# Editing a minibinder against a phasin domain-containing protein

The target is a phasin domain-containing protein from Betaproteobacteria.

Target sequence: MSNQVSFNPESYQKYVSDIRKLVSNINEINQKIISSNQDYATESYKAYEEHMQALMSSKNPMDYFNINRRYVQESSSRFQRLLTKRYSLFDELSKKLMDQNNIMFLFPQQIQDAILKFRQSGKMDMLNPDLWSKFTNMLTNRV

Starting binder: DNGFDGEVDYNKVKLMKFMEESKKLQKEILELLEIVEDEDSSEEEKEEAKKKIKKILIKLIELRINA

Nothing here was tested in the lab: every structure and every effect on binding is a model's prediction.

## 1. V36→N

Binder V36 sits in the first helix, and its partners are unknown because the starting design has no reliable placement on the target. With V36→N, is the binder predicted to hold on any differently?

Yes, it loses hold. The placement stays uncertain, though asparagine's poor fit to helices may contribute. The starting design remains the running best.

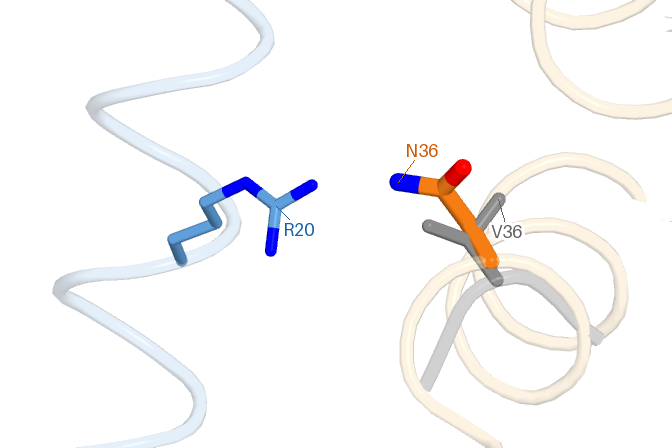
V36→N near target R20, with the old binder overlaid on the new pose; close-ups show the old side chain gray, the new one orange and target residues blue. Each close-up shows one of several predicted models, with close polar atoms joined by dashes; the text follows the consensus of the predictions, so the two can differ.

## 2. L33→M

Binder L33, one turn earlier, also has no known partners. Is predicted binding lower or higher after L33→M?

Lower. Methionine is similarly hydrophobic but more flexible; without a trustworthy pose, the cause is unclear. The edit is dropped.

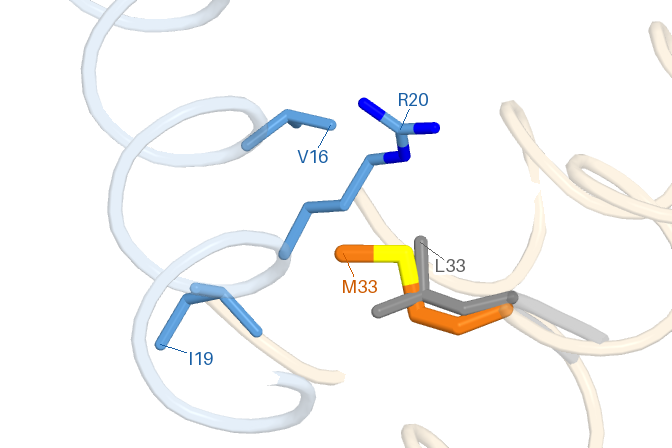
L33→M near target V16, I19 and R20, with the old binder overlaid on the new pose.

## 3. I29→L and E43→D

This round edits one residue in each binder helix, neither with established contacts. How would you describe the predicted impact of I29→L with E43→D?

Negative, most likely. One edit moves a branch and the other shortens an acid, but their effects cannot be separated. Neither is kept.

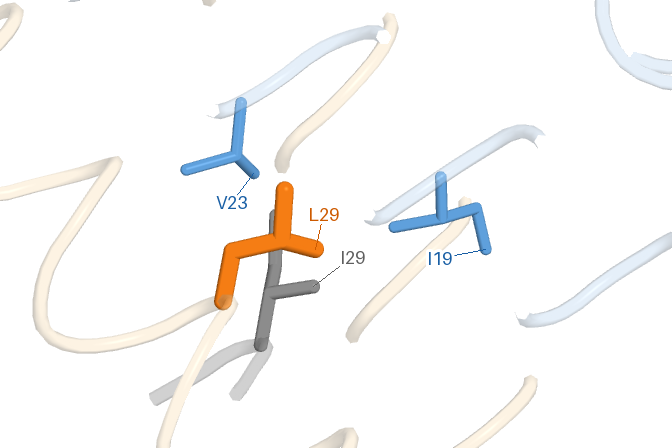
I29→L near target I19 and V23.

## 4. S22→H

Binder S22 is a small polar residue in the first helix, with undetermined neighbors on the target. Does S22→H change the modelled hold?

Yes, it weakens it. A bulky ring may be hard to accommodate, though no dependable structure confirms this. Serine stays.

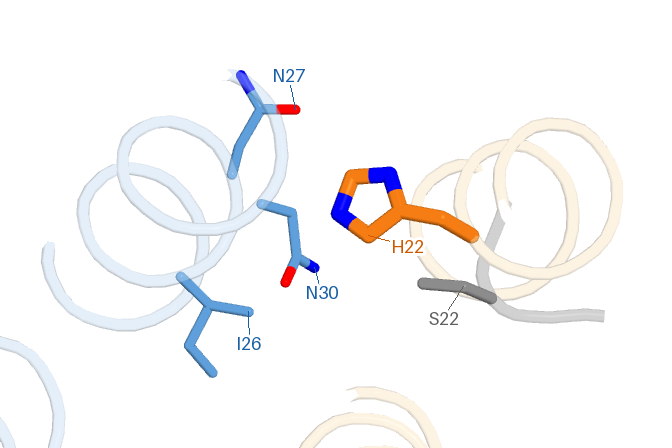
S22→H near target I26, N27 and N30.

## 5. I29→L and K54→I

Here I29→L returns alongside K54→I, which replaces a charge in the binder's second helix with a branched hydrophobic group. Neither old residue has known contacts. Does predicted binding fall or rise?

It falls, and both edits are discarded. The pose is still unresolved, and I29→L, never tried alone, cannot be singled out.

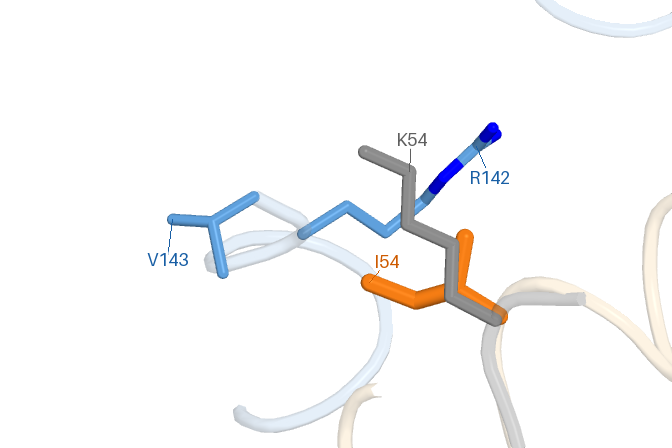
K54→I near target R142 and V143, with the old binder overlaid on the new pose.

## 6. K50→E

Binder K50 lies in the second helix, its partners unknown. What impact would you expect K50→E to have on binding?

A negative one, the model suggests, so lysine stays. The charge is reversed, but no reliable contacts show whether that is the cause.

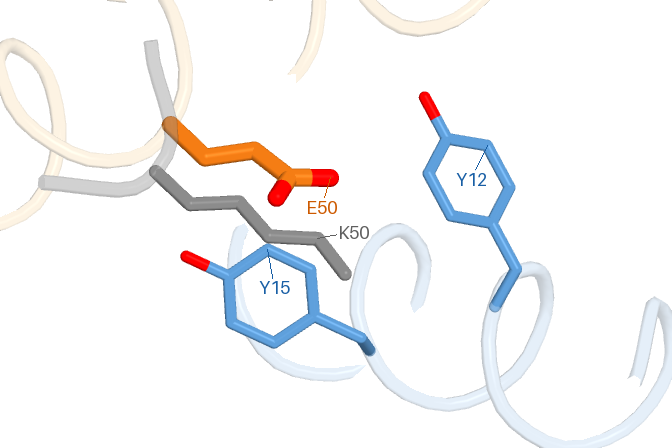
K50→E near target Y12 and Y15.

## 7. K50→P

The same lysine now becomes proline. With K50→P, is the binder predicted to hold on differently?

Yes, less well, again without a settled pose. Proline disrupts helices, although losses with both replacements suggest that lysine itself may be useful. It is retained.

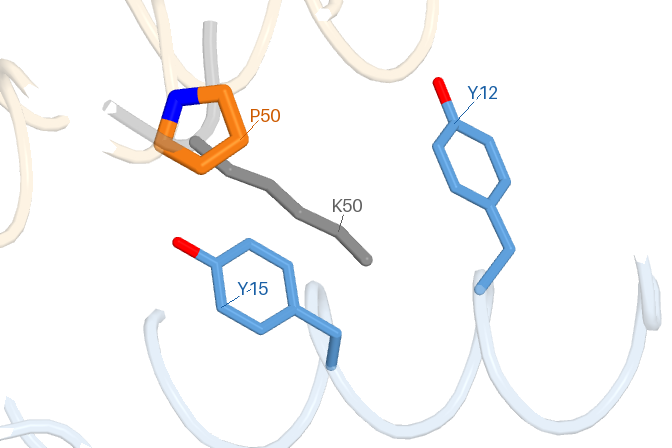
K50→P near target Y12 and Y15.

## 8. L15→H and Q26→V

Binder L15 and Q26 lie in the first helix, with no defined contacts. Is computed binding lower or higher after L15→H with Q26→V?

Lower. One site gains polarity and the other loses it, but the uncertain structure implicates neither in particular. Both edits are dropped.

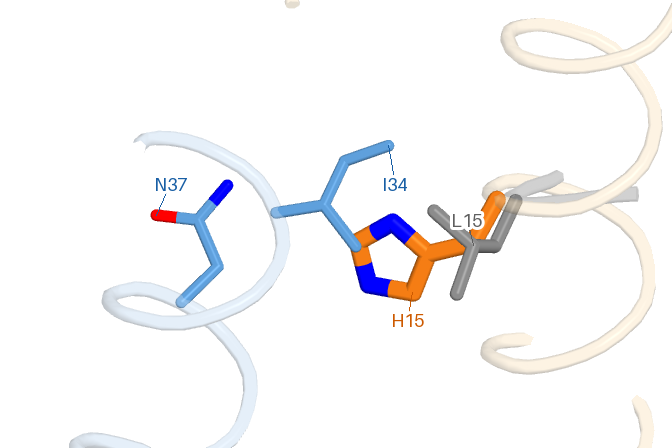
L15→H near target I34 and N37, with the old binder overlaid on the new pose.

## 9. I65→S

Binder I65 sits near the end of the second helix, without known partners. How would you describe the predicted impact of I65→S?

Negative, most likely. Serine offers much less hydrophobic surface, a plausible cost that the unreliable pose cannot confirm. Isoleucine stays.

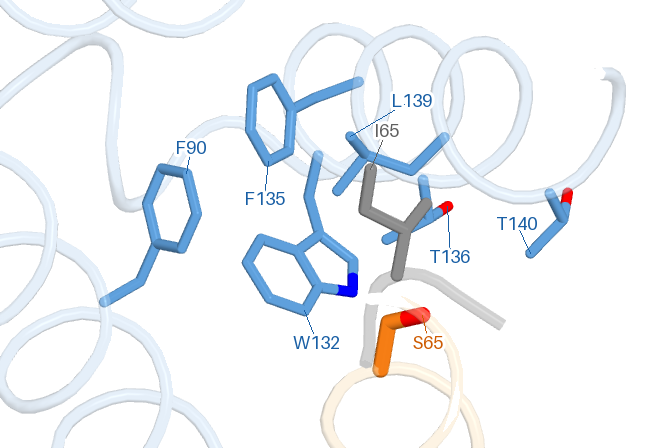
I65→S near target F90, W132, T136 and L139.

## 10. L60→Y and A67→S

Binder L60 is in the second helix and A67 ends the chain; neither has established contacts. Do L60→Y and A67→S change the predicted hold?

Yes, the binder holds on better, and the model now places it with confidence. Y60 rests against target I26, while S67 hydrogen-bonds to target R86 through both backbone and side chain. A broad ring and a polar anchor could each help, so credit is shared. This pair enters the running best.

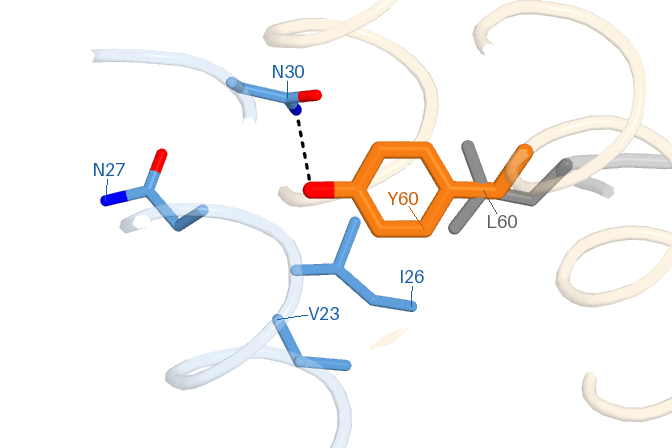
L60→Y near target V23, I26, N27 and N30.

## 11. L57→M

Binder L57, in the second helix, nestles against target L22 and F107. Is predicted binding lower or higher after L57→M?

Much lower, and the pose becomes unreliable. This hydrophobic spot probably needs leucine's branched shape, which a slender, flexible methionine cannot reproduce. Leucine stays.

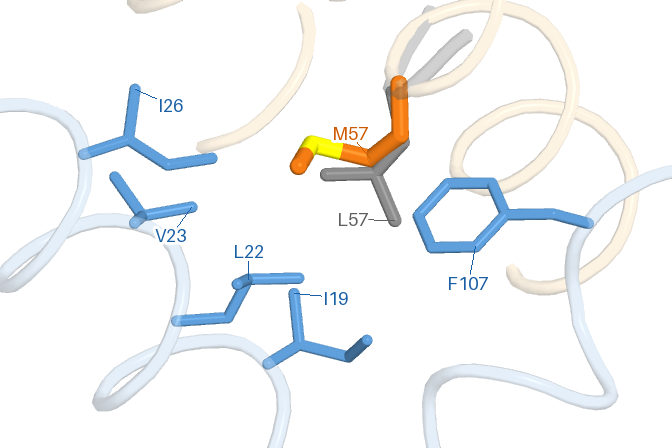
L57→M near target L22 and F107, with the variant overlaid on the earlier pose.

## 12. R64→Q

Binder R64, late in the second helix, hydrogen-bonds to target N30 and lies against target I33, F90 and L93. What is the expected impact of R64→Q on binding?

Positive, most likely. Q64 keeps the bond to N30 and touches target I26 and L93. Binder L33 gains target Y15, and binder I65 gains target T136 and L139, though binder K54 loses a hydrogen bond to the target's L106 backbone. These largely hydrophobic surroundings may disfavor a long, positive side chain. The edit is carried forward.

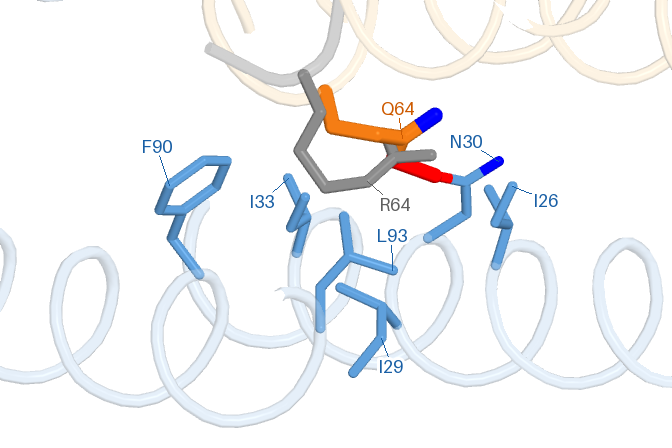
R64→Q near target I26, N30, I33, F90 and L93.

## 13. K54→A

Binder K54 leans on target L106. After K54→A, is the binder predicted to hold on any differently?

Yes, more firmly. A54 touches target L106 and F107, binder K50 reaches L106, and binder Y60 adds target N30 and L93. Some contacts disappear, including binder Q64's bond to N30. A small, uncharged residue may let the helix settle against this hydrophobic patch; the bulkier isoleucine of round 5, tried with another edit, is no clean comparison. Alanine joins the running best.

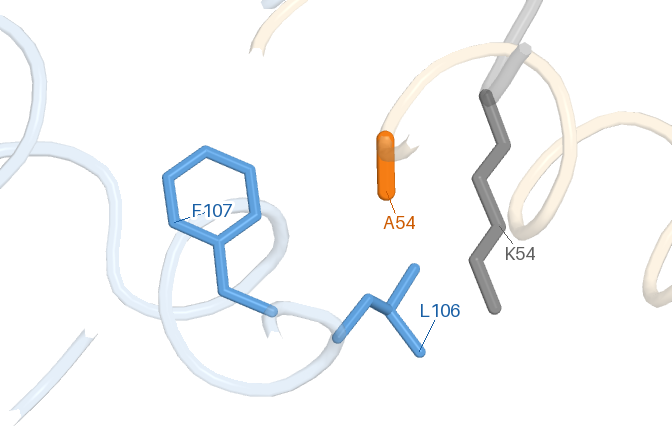
K54→A near target L106 and F107.

## 14. L33→D

Binder L33 now sits among target Y15, V16, I19 and R20. Does predicted binding fall or rise after L33→D?

It falls sharply, and the model can no longer place the binder reliably. Despite the nearby arginine, a short acid probably cannot replace leucine's hydrophobic packing. The edit is rejected.

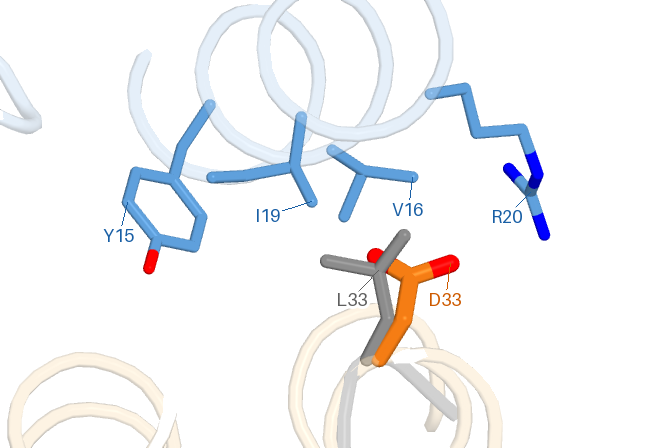
L33→D near target Y15, V16, I19 and R20, with the variant overlaid on the earlier pose.

## 15. L33→Q

The same leucine, with the same four partners, becomes a neutral amide. How would you describe the predicted impact of L33→Q?

Strongly negative, again with no dependable pose. Charge alone therefore seems not to explain the previous round. With methionine also losing earlier, the site appears to favor both leucine's hydrophobicity and its shape. L33 stays.

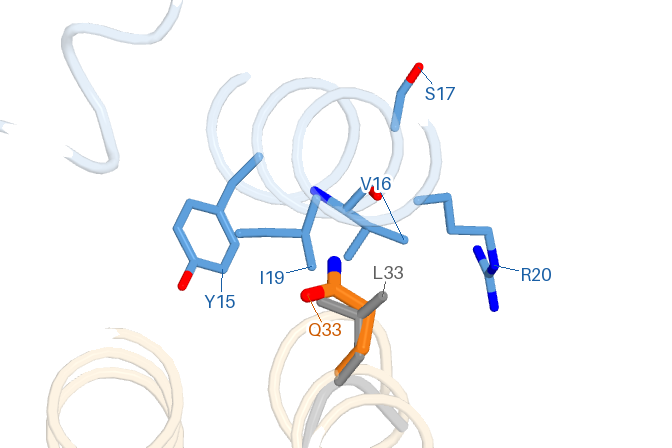
L33→Q near target Y15, V16, I19 and R20, with the variant overlaid on the earlier pose.

## 16. E43→N and Q64→E

Binder E43 touches and hydrogen-bonds to target Y12, while binder Q64 now contacts target I33 and F90. Do E43→N and Q64→E change the modelled hold?

Not really; it is about the same. N43 trades Y12 for target F7. E64 keeps both partners, adds target N30 and makes a backbone hydrogen bond to target R86. Other contacts come and go, so either both edits are tolerated or their effects cancel. The running best is unchanged.

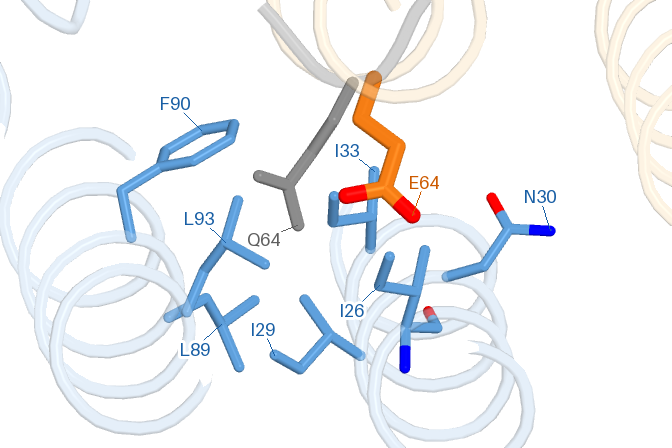
Q64→E near target N30, I33 and F90.

## 17. I58→R

Binder I58, in the second helix, lies against F107 and P108 in a target loop. Is predicted binding lower or higher after I58→R?

Much lower. R58 keeps only P108. Binder A54 also loses F107, binder K50 loses target L106, and binder I61 loses target F90, despite some gains elsewhere. A long, charged side chain probably unsettles the packing along this loop. Isoleucine stays.

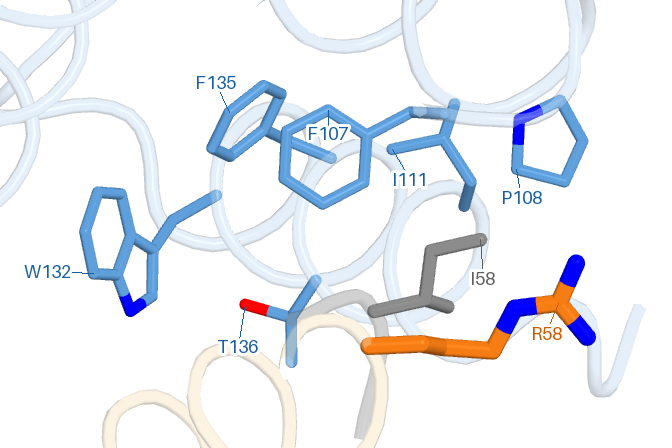
I58→R near target F107, P108, I111 and W132.

## What this target wants

The best design overall carries K54→A, L60→Y, R64→Q and A67→S, and is predicted to bind far better than the start, with a confidently modelled interface.

Final binder: DNGFDGEVDYNKVKLMKFMEESKKLQKEILELLEIVEDEDSSEEEKEEAKKKIAKILIKYIELQINS

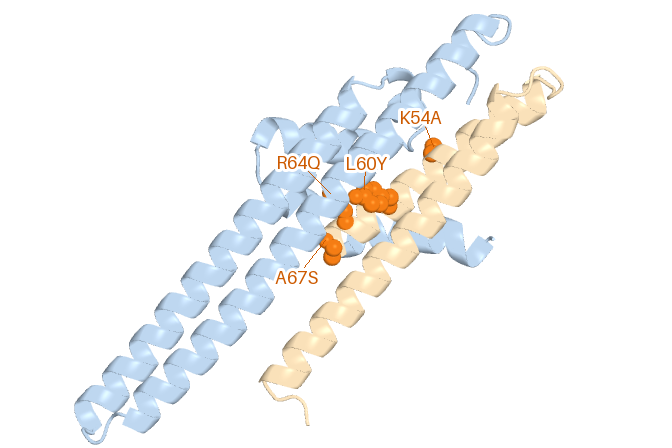
The final complex, with the target pale blue, the binder pale orange and side chains that differ from the start as orange spheres.

The predictions favor branched hydrophobic residues at three binder positions: L33 against target Y15, V16, I19 and R20; L57 against target L22 and F107; and I58 against target F107 and P108. Beside them, they favor a small alanine at binder position 54 and glutamine over arginine at 64. Binder Y60 and S67, supported only as a pair, meet target I26, N30 and L93, and target R86, respectively.

The final model also places binder I61 and I65 against target F90 and W132, and binder V36 and K50 against target Y12 and Y15. Binder S22 and Q26 hydrogen-bond to target N30 and N27, respectively. Evidence here is weaker, since these positions were either never edited or edited only before the pose was reliable.

Above all, the predictions argue against polar or charged residues at binder position 33, arginine at 58, and even the seemingly mild exchange of leucine for methionine at 57.